Interviewer: A helical methionine, with leucines and a loop tyrosine nearby, marks this site on Tir, a molecular chaperone from Chlamydiia.

The target sequence, possibly a single domain, is: MIPLAQFCKQLSLDLGLEEPLKEETPGVFNLAVEEDMIIKISTVGEGVSFYAFLCECPKENVELFLTDIMDANLYGYITRNAVLGLSEDGNQLTLSHTIDYNIDYKTFNELLQDFYNVAIFWREQTLNNLNVNRQ

The starting minibinder is: RRRIFQLGFSPEEEERFDKFMNEVLDVLRKLWSAWESGKISISKYVKLVNALFSYLSKIDEDGFDESDEFLSSILSKIQ

Co-folded model of the target and the binder:
């Protein structure tokens, strides 16, 4: 089982946060990485899970959107073993990544950075595709 | 992990891959239609779509042979 509290303490130092990440509930930490994006970091079994809301889903061309998500998940294009999905109310695009085995801090930090990069990429791709005609 | 299309598909493998992709698209369309028509709730729609996406993210060459059972299982839940 990973010592998630210790990893998050070290992560807080490495990111230069003014306050260390706080345990919101047992085994759950929230890392703010953008003004409107938070990565939830949770203990899962012996490992860890990352989860984030990325952006609102499109209200038009939903089939095309779901096909793009299907392709990304199936081919692994720019997902690094993370999974694109839908929020519980169906309104937001989500990203999740579960590592169900024990890892060291170096690996944790690398996987978290990969997760962040994937999240930003897919948020930007989705917003660009959605947005264009609303502005 | 390498994806199956990077393994040098034979014609038979390529045909099966195309068929699989069309089957997944068909399932997505049926899930959407079931939600839009009121057969299933938004909560059930999201659960099934996310299960499908999670399955796709983990499928490998051996997993294609078992995909019909998984897709049928998804479809059975909208009836």
């Amino acid at each position: 089982m990973i010592p998630l509290a210790q990893f998050c303490k070290q992560l807080s130092l490495d990111l230069g946060l003014e306050e260390p990440l706080k345990e919101e509930t047992p085994g759950v930490f929230n890392l703010a990485v953008e003004e409107d994006m938070i990565i939830k970091i949770s203990t899962v079994g012996e490992g860890v899970s990352f989860y984030a809301f990325l952006c609102e889903c499109p209200k038009e061309n939903v089939e095309l959107f779901l096909t793009d998500i299907m392709d990304a998940n199936l081919y692994g294009y720019i997902t690094r073993n993370a999974v694109l999905g839908l929020s519980e109310d169906g309104n937001q695009l989500t990203l999740s990544h579960t590592i169900d085995y024990n890892i060291d801090y170096k690996t944790f930090n690398e996987l978290l950075q990969d997760f962040y990069n994937v999240a930003i990429f897919w948020r930007e791709q989705t917003l660009n595709n959605l947005n264009v005609n609303r502005q | 992990r390498r994806r199956i299309f990077q393994l040098g598909f034979s014609p038979e493998e390529e045909e099966r891959f195309d068929k699989f992709m069309n089957e997944v698209l068909d399932v997505l369309r049926k899930l959407w239609s079931a939600w839009e028509s009121g057969k299933i709730s938004i909560s059930k729609y999201v659960k099934l779509v996310n299960a499908l996406f999670s399955y796709l993210s983990k499928i490998d060459e051996d997993g294609f042979d078992e995909s019909d059972e998984f897709l049928s299982s998804i479809l059975s839940k909208i009836q």

How do they meet?

Designer: All the structures and binding outcomes here come from computation, and none is measured. The binder's first two helices cover the target's M70 and L74, while its opening loop lies against Y75. Helix 1 also reaches the target's V62 and E63, and helix 2 meets its strand residue L86. Each step alters the best design so far, the template.

Interviewer: Does F53Y, in helix 2, tend to improve or spoil binding?

Designer: It improves predicted binding and enters the template. The ring still rests on the target's I69 and M70, now touches N73, and hydrogen-bonds to the backbone of L66. The added hydroxyl plausibly supplies a polar anchor without sacrificing hydrophobic packing.

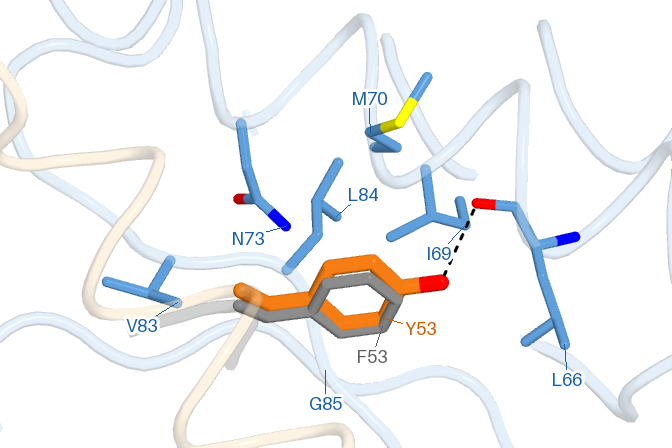
F53Y near the target's L66, I69, M70 and N73, with the old side chain gray, the new one orange and target residues blue. Here and below, any dashes link polar atoms that lie close in one sampled model; the discussion ignores those that don't recur across predictions.

Interviewer: Could L56F, a turn further along, boost binding?

Designer: No, predicted binding stays about level, so leucine remains. Leucine touches the target's M70, N73 and L74, whereas phenylalanine keeps only M70. New packing elsewhere, including binder Y45 against target L66, may offset this and the loss of binder R29's salt bridge to target E63.

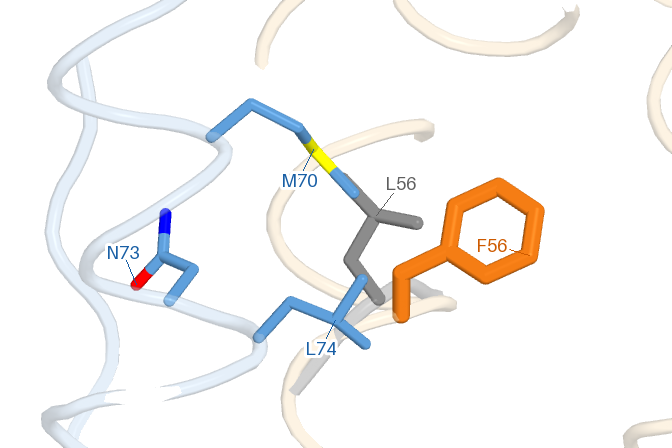
L56F beside the target's M70, N73 and L74.

Interviewer: How does R2W, in the opening loop, change affinity?

Designer: The prediction leaves it essentially unchanged, and the template stands. Arginine has no stable partner, while tryptophan lies against the target's Y75. Binder M21 meanwhile loses target M70, so one contact may simply be traded for another.

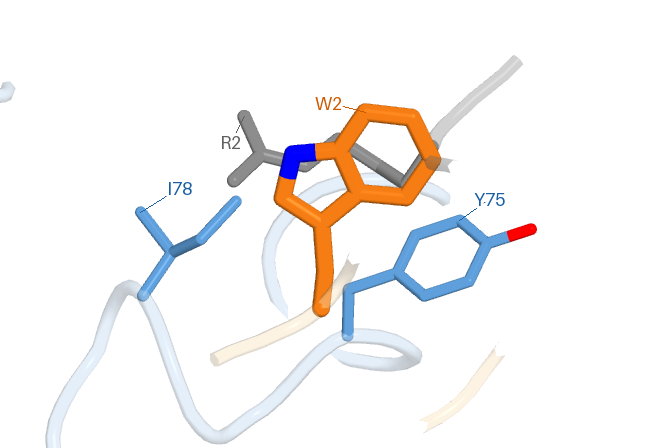
R2W near the target's Y75 and I78, with the old binder overlaid on the new pose.

Interviewer: Does R29N, in helix 1, help or hurt?

Designer: It hurts predicted binding badly and is dropped. Arginine lies against the target's E63 and forms a salt bridge with it, but asparagine hardly reaches it. Lost length, lost charge or both could be responsible.

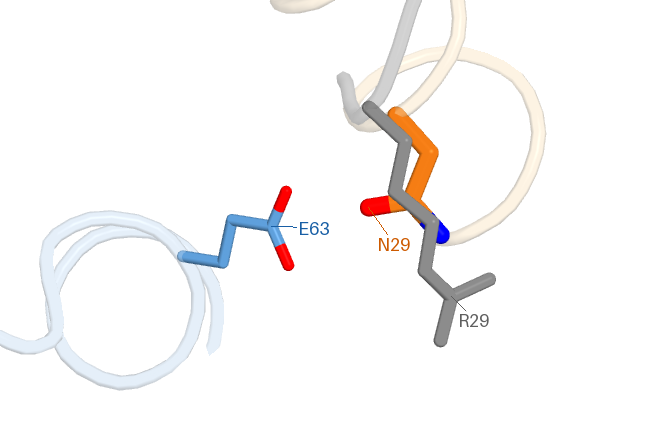
R29N opposite the target's E63.

Interviewer: Could R2H strengthen binding?

Designer: No, binding is expected to stay level, so arginine is kept. Histidine only grazes the target's D71 from this previously unengaged loop position. Binder I4 gains contact with target Y75, to no evident benefit.

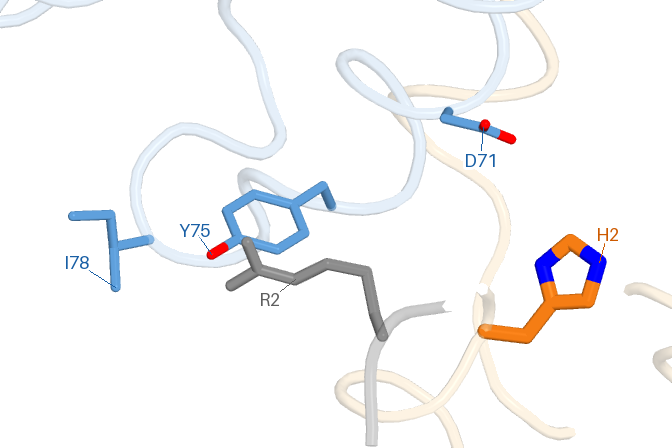
R2H with the target's D71, Y75 and I78.

Interviewer: What does Y53Q do to affinity?

Designer: It sharply lowers predicted affinity, and tyrosine stays. No reliable bound arrangement emerges, so glutamine's contacts are unknown. Although it can form hydrogen bonds, it presumably cannot replace a ring that fits against the target's I69, M70 and N73 while holding a hydroxyl toward L66.

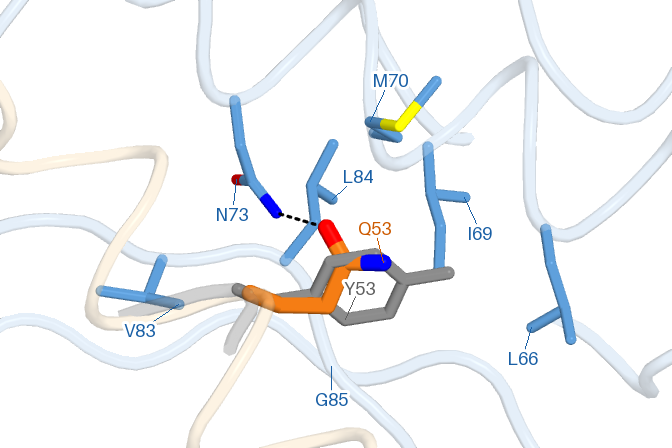
Y53Q among the target's L66, I69, M70 and N73.

Interviewer: Do R29A and L56F together improve or spoil binding?

Designer: They spoil it severely in the prediction, and neither is kept. Alanine loses the salt bridge and most contact with the target's E63, phenylalanine holds M70 and L74 but loses N73, and the binder shifts. Since L56F alone is about neutral, suspicion falls on shortening residue 29, though the changes may interact.

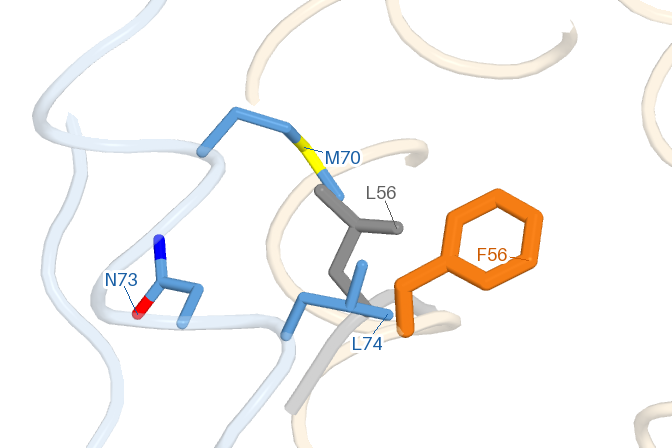
L56F, one change of the pair, by the target's M70, N73 and L74.

Interviewer: Could F5M, in the opening loop, boost binding?

Designer: No, modelled binding holds steady, and the template is unaltered. Phenylalanine touches the target's Y75, while methionine finds no lasting partner, which suggests this aromatic contact contributes little.

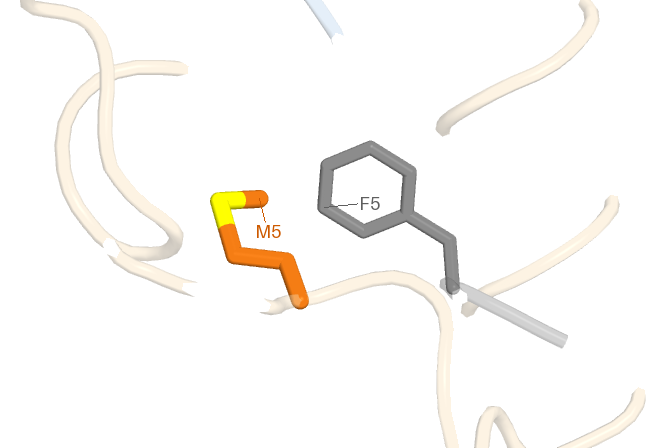
F5M with the old binder overlaid on the new pose and no target residue near enough to draw.

Interviewer: How do W32Y in helix 1 and S57V in helix 2 change affinity?

Designer: They raise predicted affinity, and both join the template. Where tryptophan touches the target's V62, tyrosine also reaches E63 and L66. Serine only skims the target, whereas valine nestles against N73, G76, N81 and V83, plausibly filling space with its branched nonpolar side chain.

Backbone hydrogen bonds now link binder V57 to target G76 and binder L56 to target Y75. Binder I59 also meets Y75, while binder R29 loses its packing and salt bridge with E63. Neither change can take the credit alone.

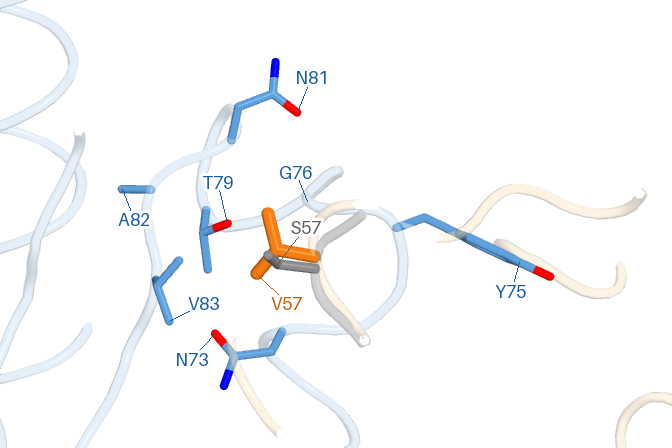
S57V amid the target's N73, G76, N81 and V83.

Interviewer: Does pairing Q6L in the loop with L56N help or hurt?

Designer: It greatly weakens predicted binding and is discarded. Residue 6, previously free, gains the target's Y75. Asparagine at 56 gives up target M70 and scarcely meets L74, and binder V57 loses target G76. A polar amide probably suits this hydrophobic patch poorly, but its effect is not isolated.

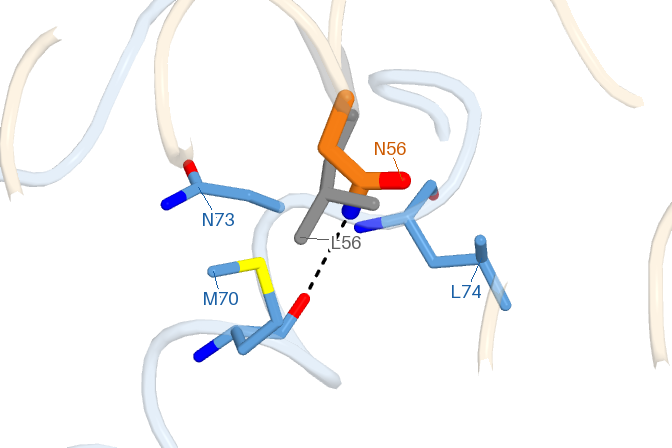
L56N facing the target's M70, N73 and L74.

Interviewer: Could L28I, in helix 1, tighten binding?

Designer: No, computed binding is much the same, so leucine stays. Isoleucine keeps the target's M70 and adds L66. However, binder L25 loses M70 and the backbone bonds to target Y75 and G76 disappear, perhaps cancelling any gain.

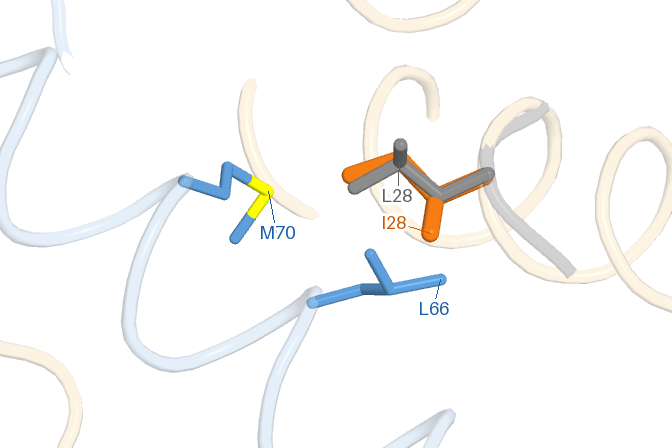
L28I next to the target's L66 and M70.

Interviewer: How does L56W affect affinity?

Designer: Predicted affinity falls steeply, and the change is rejected. Leucine fits against the target's M70 and L74, but with tryptophan the binder cannot be placed with confidence. Given that phenylalanine is tolerated in an earlier template, the larger double ring may exceed the available room.

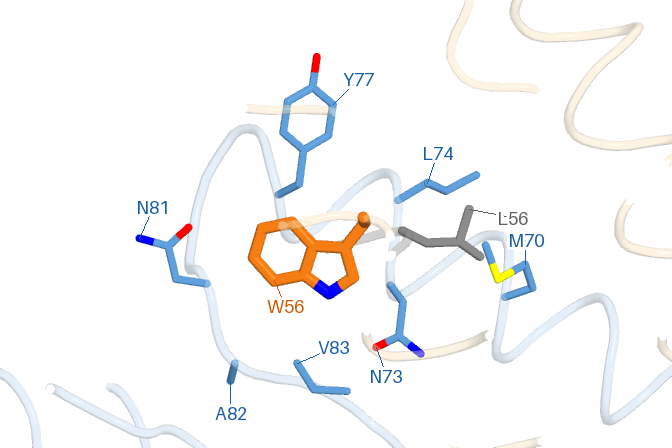
L56W with the target's M70, N73, L74 and neighbouring residues.

Interviewer: Does D60S, in helix 2, tend to improve or spoil binding?

Designer: It seems to do neither in the prediction, so aspartate remains. Aspartate brushes the target's Y75, while serine settles against L74. That gain may be balanced by binder L25 leaving target M70 and the loss of the backbone bonds to Y75 and G76.

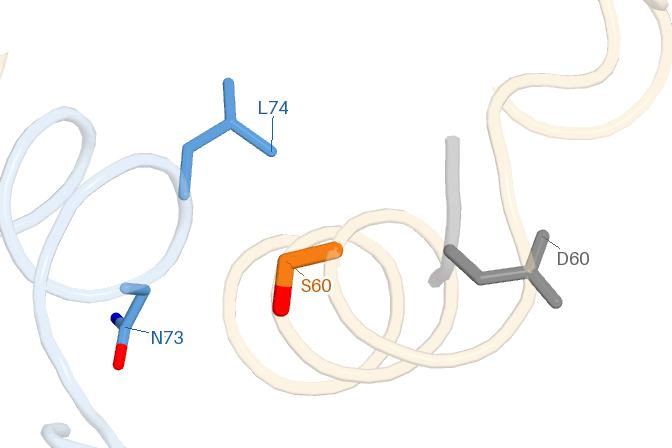
D60S near the target's N73 and L74, with the old binder overlaid on the new pose.

Interviewer: Could L56K with V57A boost binding?

Designer: No, predicted binding drops heavily, and the template keeps both residues. Lysine leaves the target's M70 and L74 and merely skirts N73, A82 and V83, while alanine retains none of valine's stable contacts. Binder Y32 and Y45 also lose target L66 and L86, respectively. Reduced hydrophobic packing is a likely cause, though the blame cannot be divided.

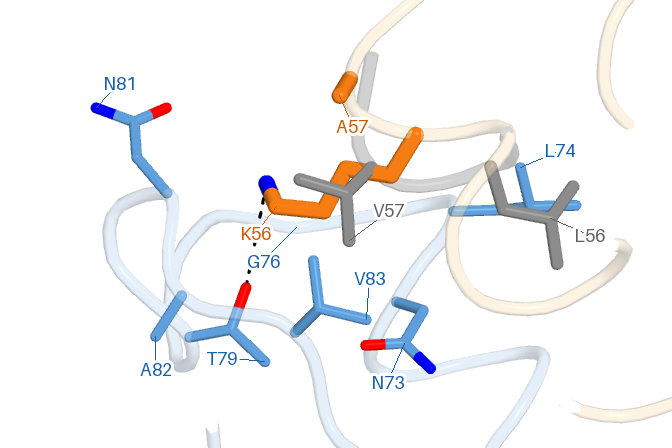
L56K and V57A by the target's N73, L74, N81, A82 and V83.

Interviewer: How do the loop changes R3Y and F5Y alter affinity?

Designer: They leave modelled affinity about where it is, and neither is adopted. Residue 3 goes from no stable contact to touching the target's Y75, while residue 5 keeps L74 but loses Y77 and I78. The loop appears able to exchange contacts with little consequence.

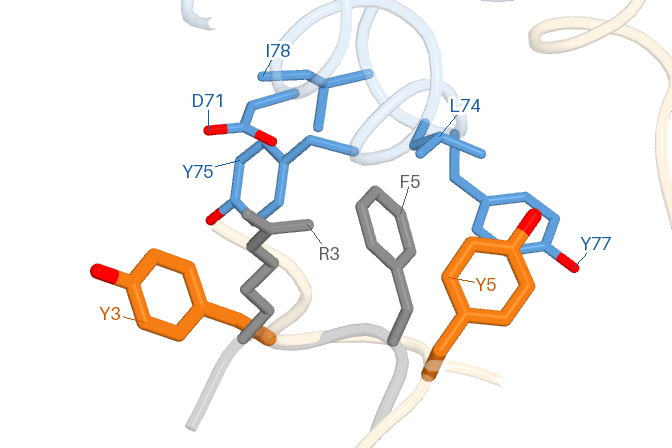
R3Y and F5Y near the target's L74, Y75, Y77 and I78.

Interviewer: Does E61V, in helix 2, help or hurt?

Designer: Neither, by the prediction, so glutamate stays. It only grazes the target's Y75, and valine has no steady partner. Elsewhere, target E63 trades binder Y32 for a renewed salt bridge with binder R29, and the backbone bonds to Y75 and G76 lapse.

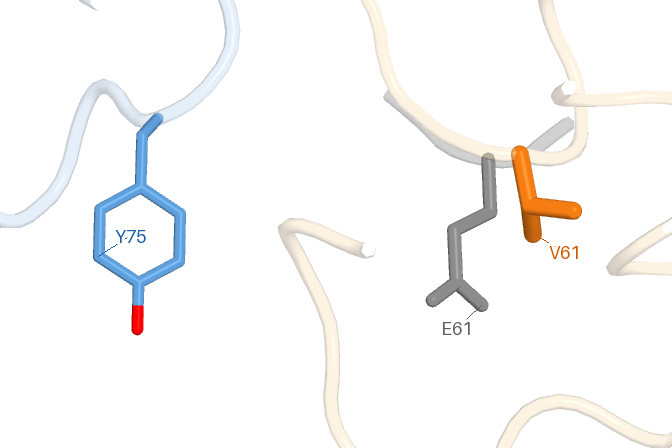
E61V beside the target's Y75.

Interviewer: Could R29M strengthen binding?

Designer: Yes, it is predicted to, and it joins the template. In the outgoing template arginine hardly touches the target's E63, whereas methionine lies against it. Binder L28 gains target L66 and binder I59 gains target L74, although the backbone bonds to Y75 and G76 go. Taken with asparagine and alanine, this suggests that reach and packing matter more here than charge, at least with Y32 and V57 in the binder.

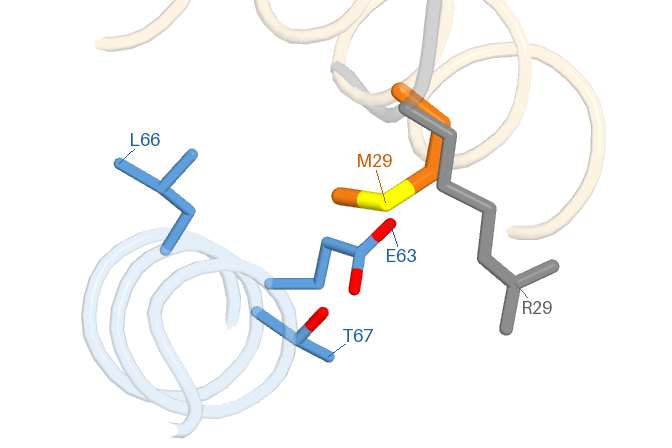
R29M with the target's E63, L66 and T67.

Interviewer: How does I59S, in helix 2, change affinity?

Designer: It lowers predicted affinity, so isoleucine is retained. Isoleucine covers the target's L74, but serine makes no lasting contact, probably because it is too small and polar to shield that leucine.

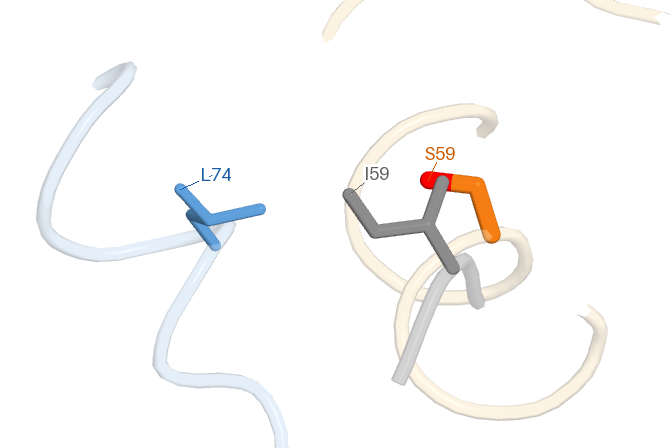
I59S opposite the target's L74.

Interviewer: Does R2K tend to improve or spoil binding?

Designer: It is expected to do neither, and the template stands. Arginine has no settled contact, and lysine only brushes the target's Y75. As with tryptophan and histidine, the position seems peripheral.

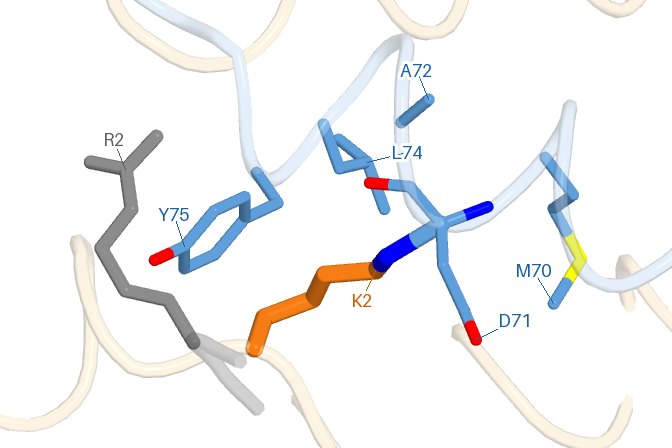
R2K near the target's D71, L74 and Y75, with the old binder overlaid on the new pose.

Interviewer: Which design comes out best overall?

Designer: The one carrying R29M, W32Y, F53Y and S57V. Its predicted binding is far better than the starting design's, and its interface is modelled with confidence.

Its sequence is: RRRIFQLGFSPEEEERFDKFMNEVLDVLMKLYSAWESGKISISKYVKLVNALYSYLVKIDEDGFDESDEFLSSILSKIQ

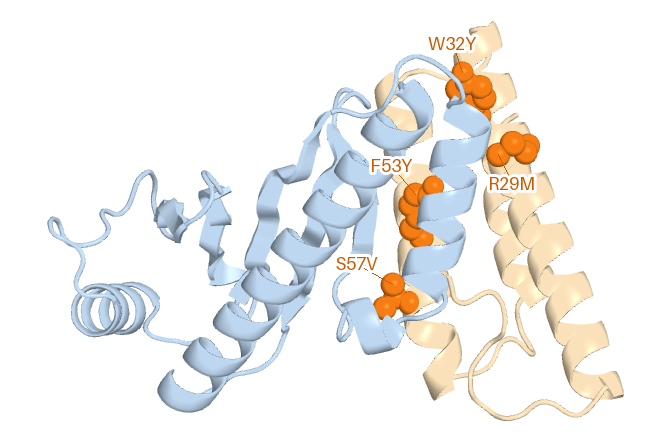
The final complex, with the target pale blue, the binder pale orange and side chains that differ from the start as orange spheres.

Interviewer: So what does this target want from a binder?

Designer: The predictions favor hydrophobic cover for the target's M70, from binder V24, L25, L28, Y53 and L56, and for its L74, from binder F17, M21 and I59. Binder Y45, V46 and V49 surround target L86, and binder N50 hydrogen-bonds to its backbone, though no step varies those four.

On the binder, position 53 does best with tyrosine, whose ring packs while its hydroxyl can reach the target's backbone. Position 29 prefers a long side chain such as methionine against target E63, and 56 suits a moderately sized hydrophobic one. Tyrosine at 32 and valine at 57 are favored as a pair.

The predictions argue against short side chains at 29, glutamine at 53, tryptophan at 56 and serine at 59. Polar or charged residues at 56 also look unfavorable, though that evidence comes from paired changes. The changes at 2, 3, 5, 60 and 61 make little predicted difference, so the priority is close packing where the two helices face the target.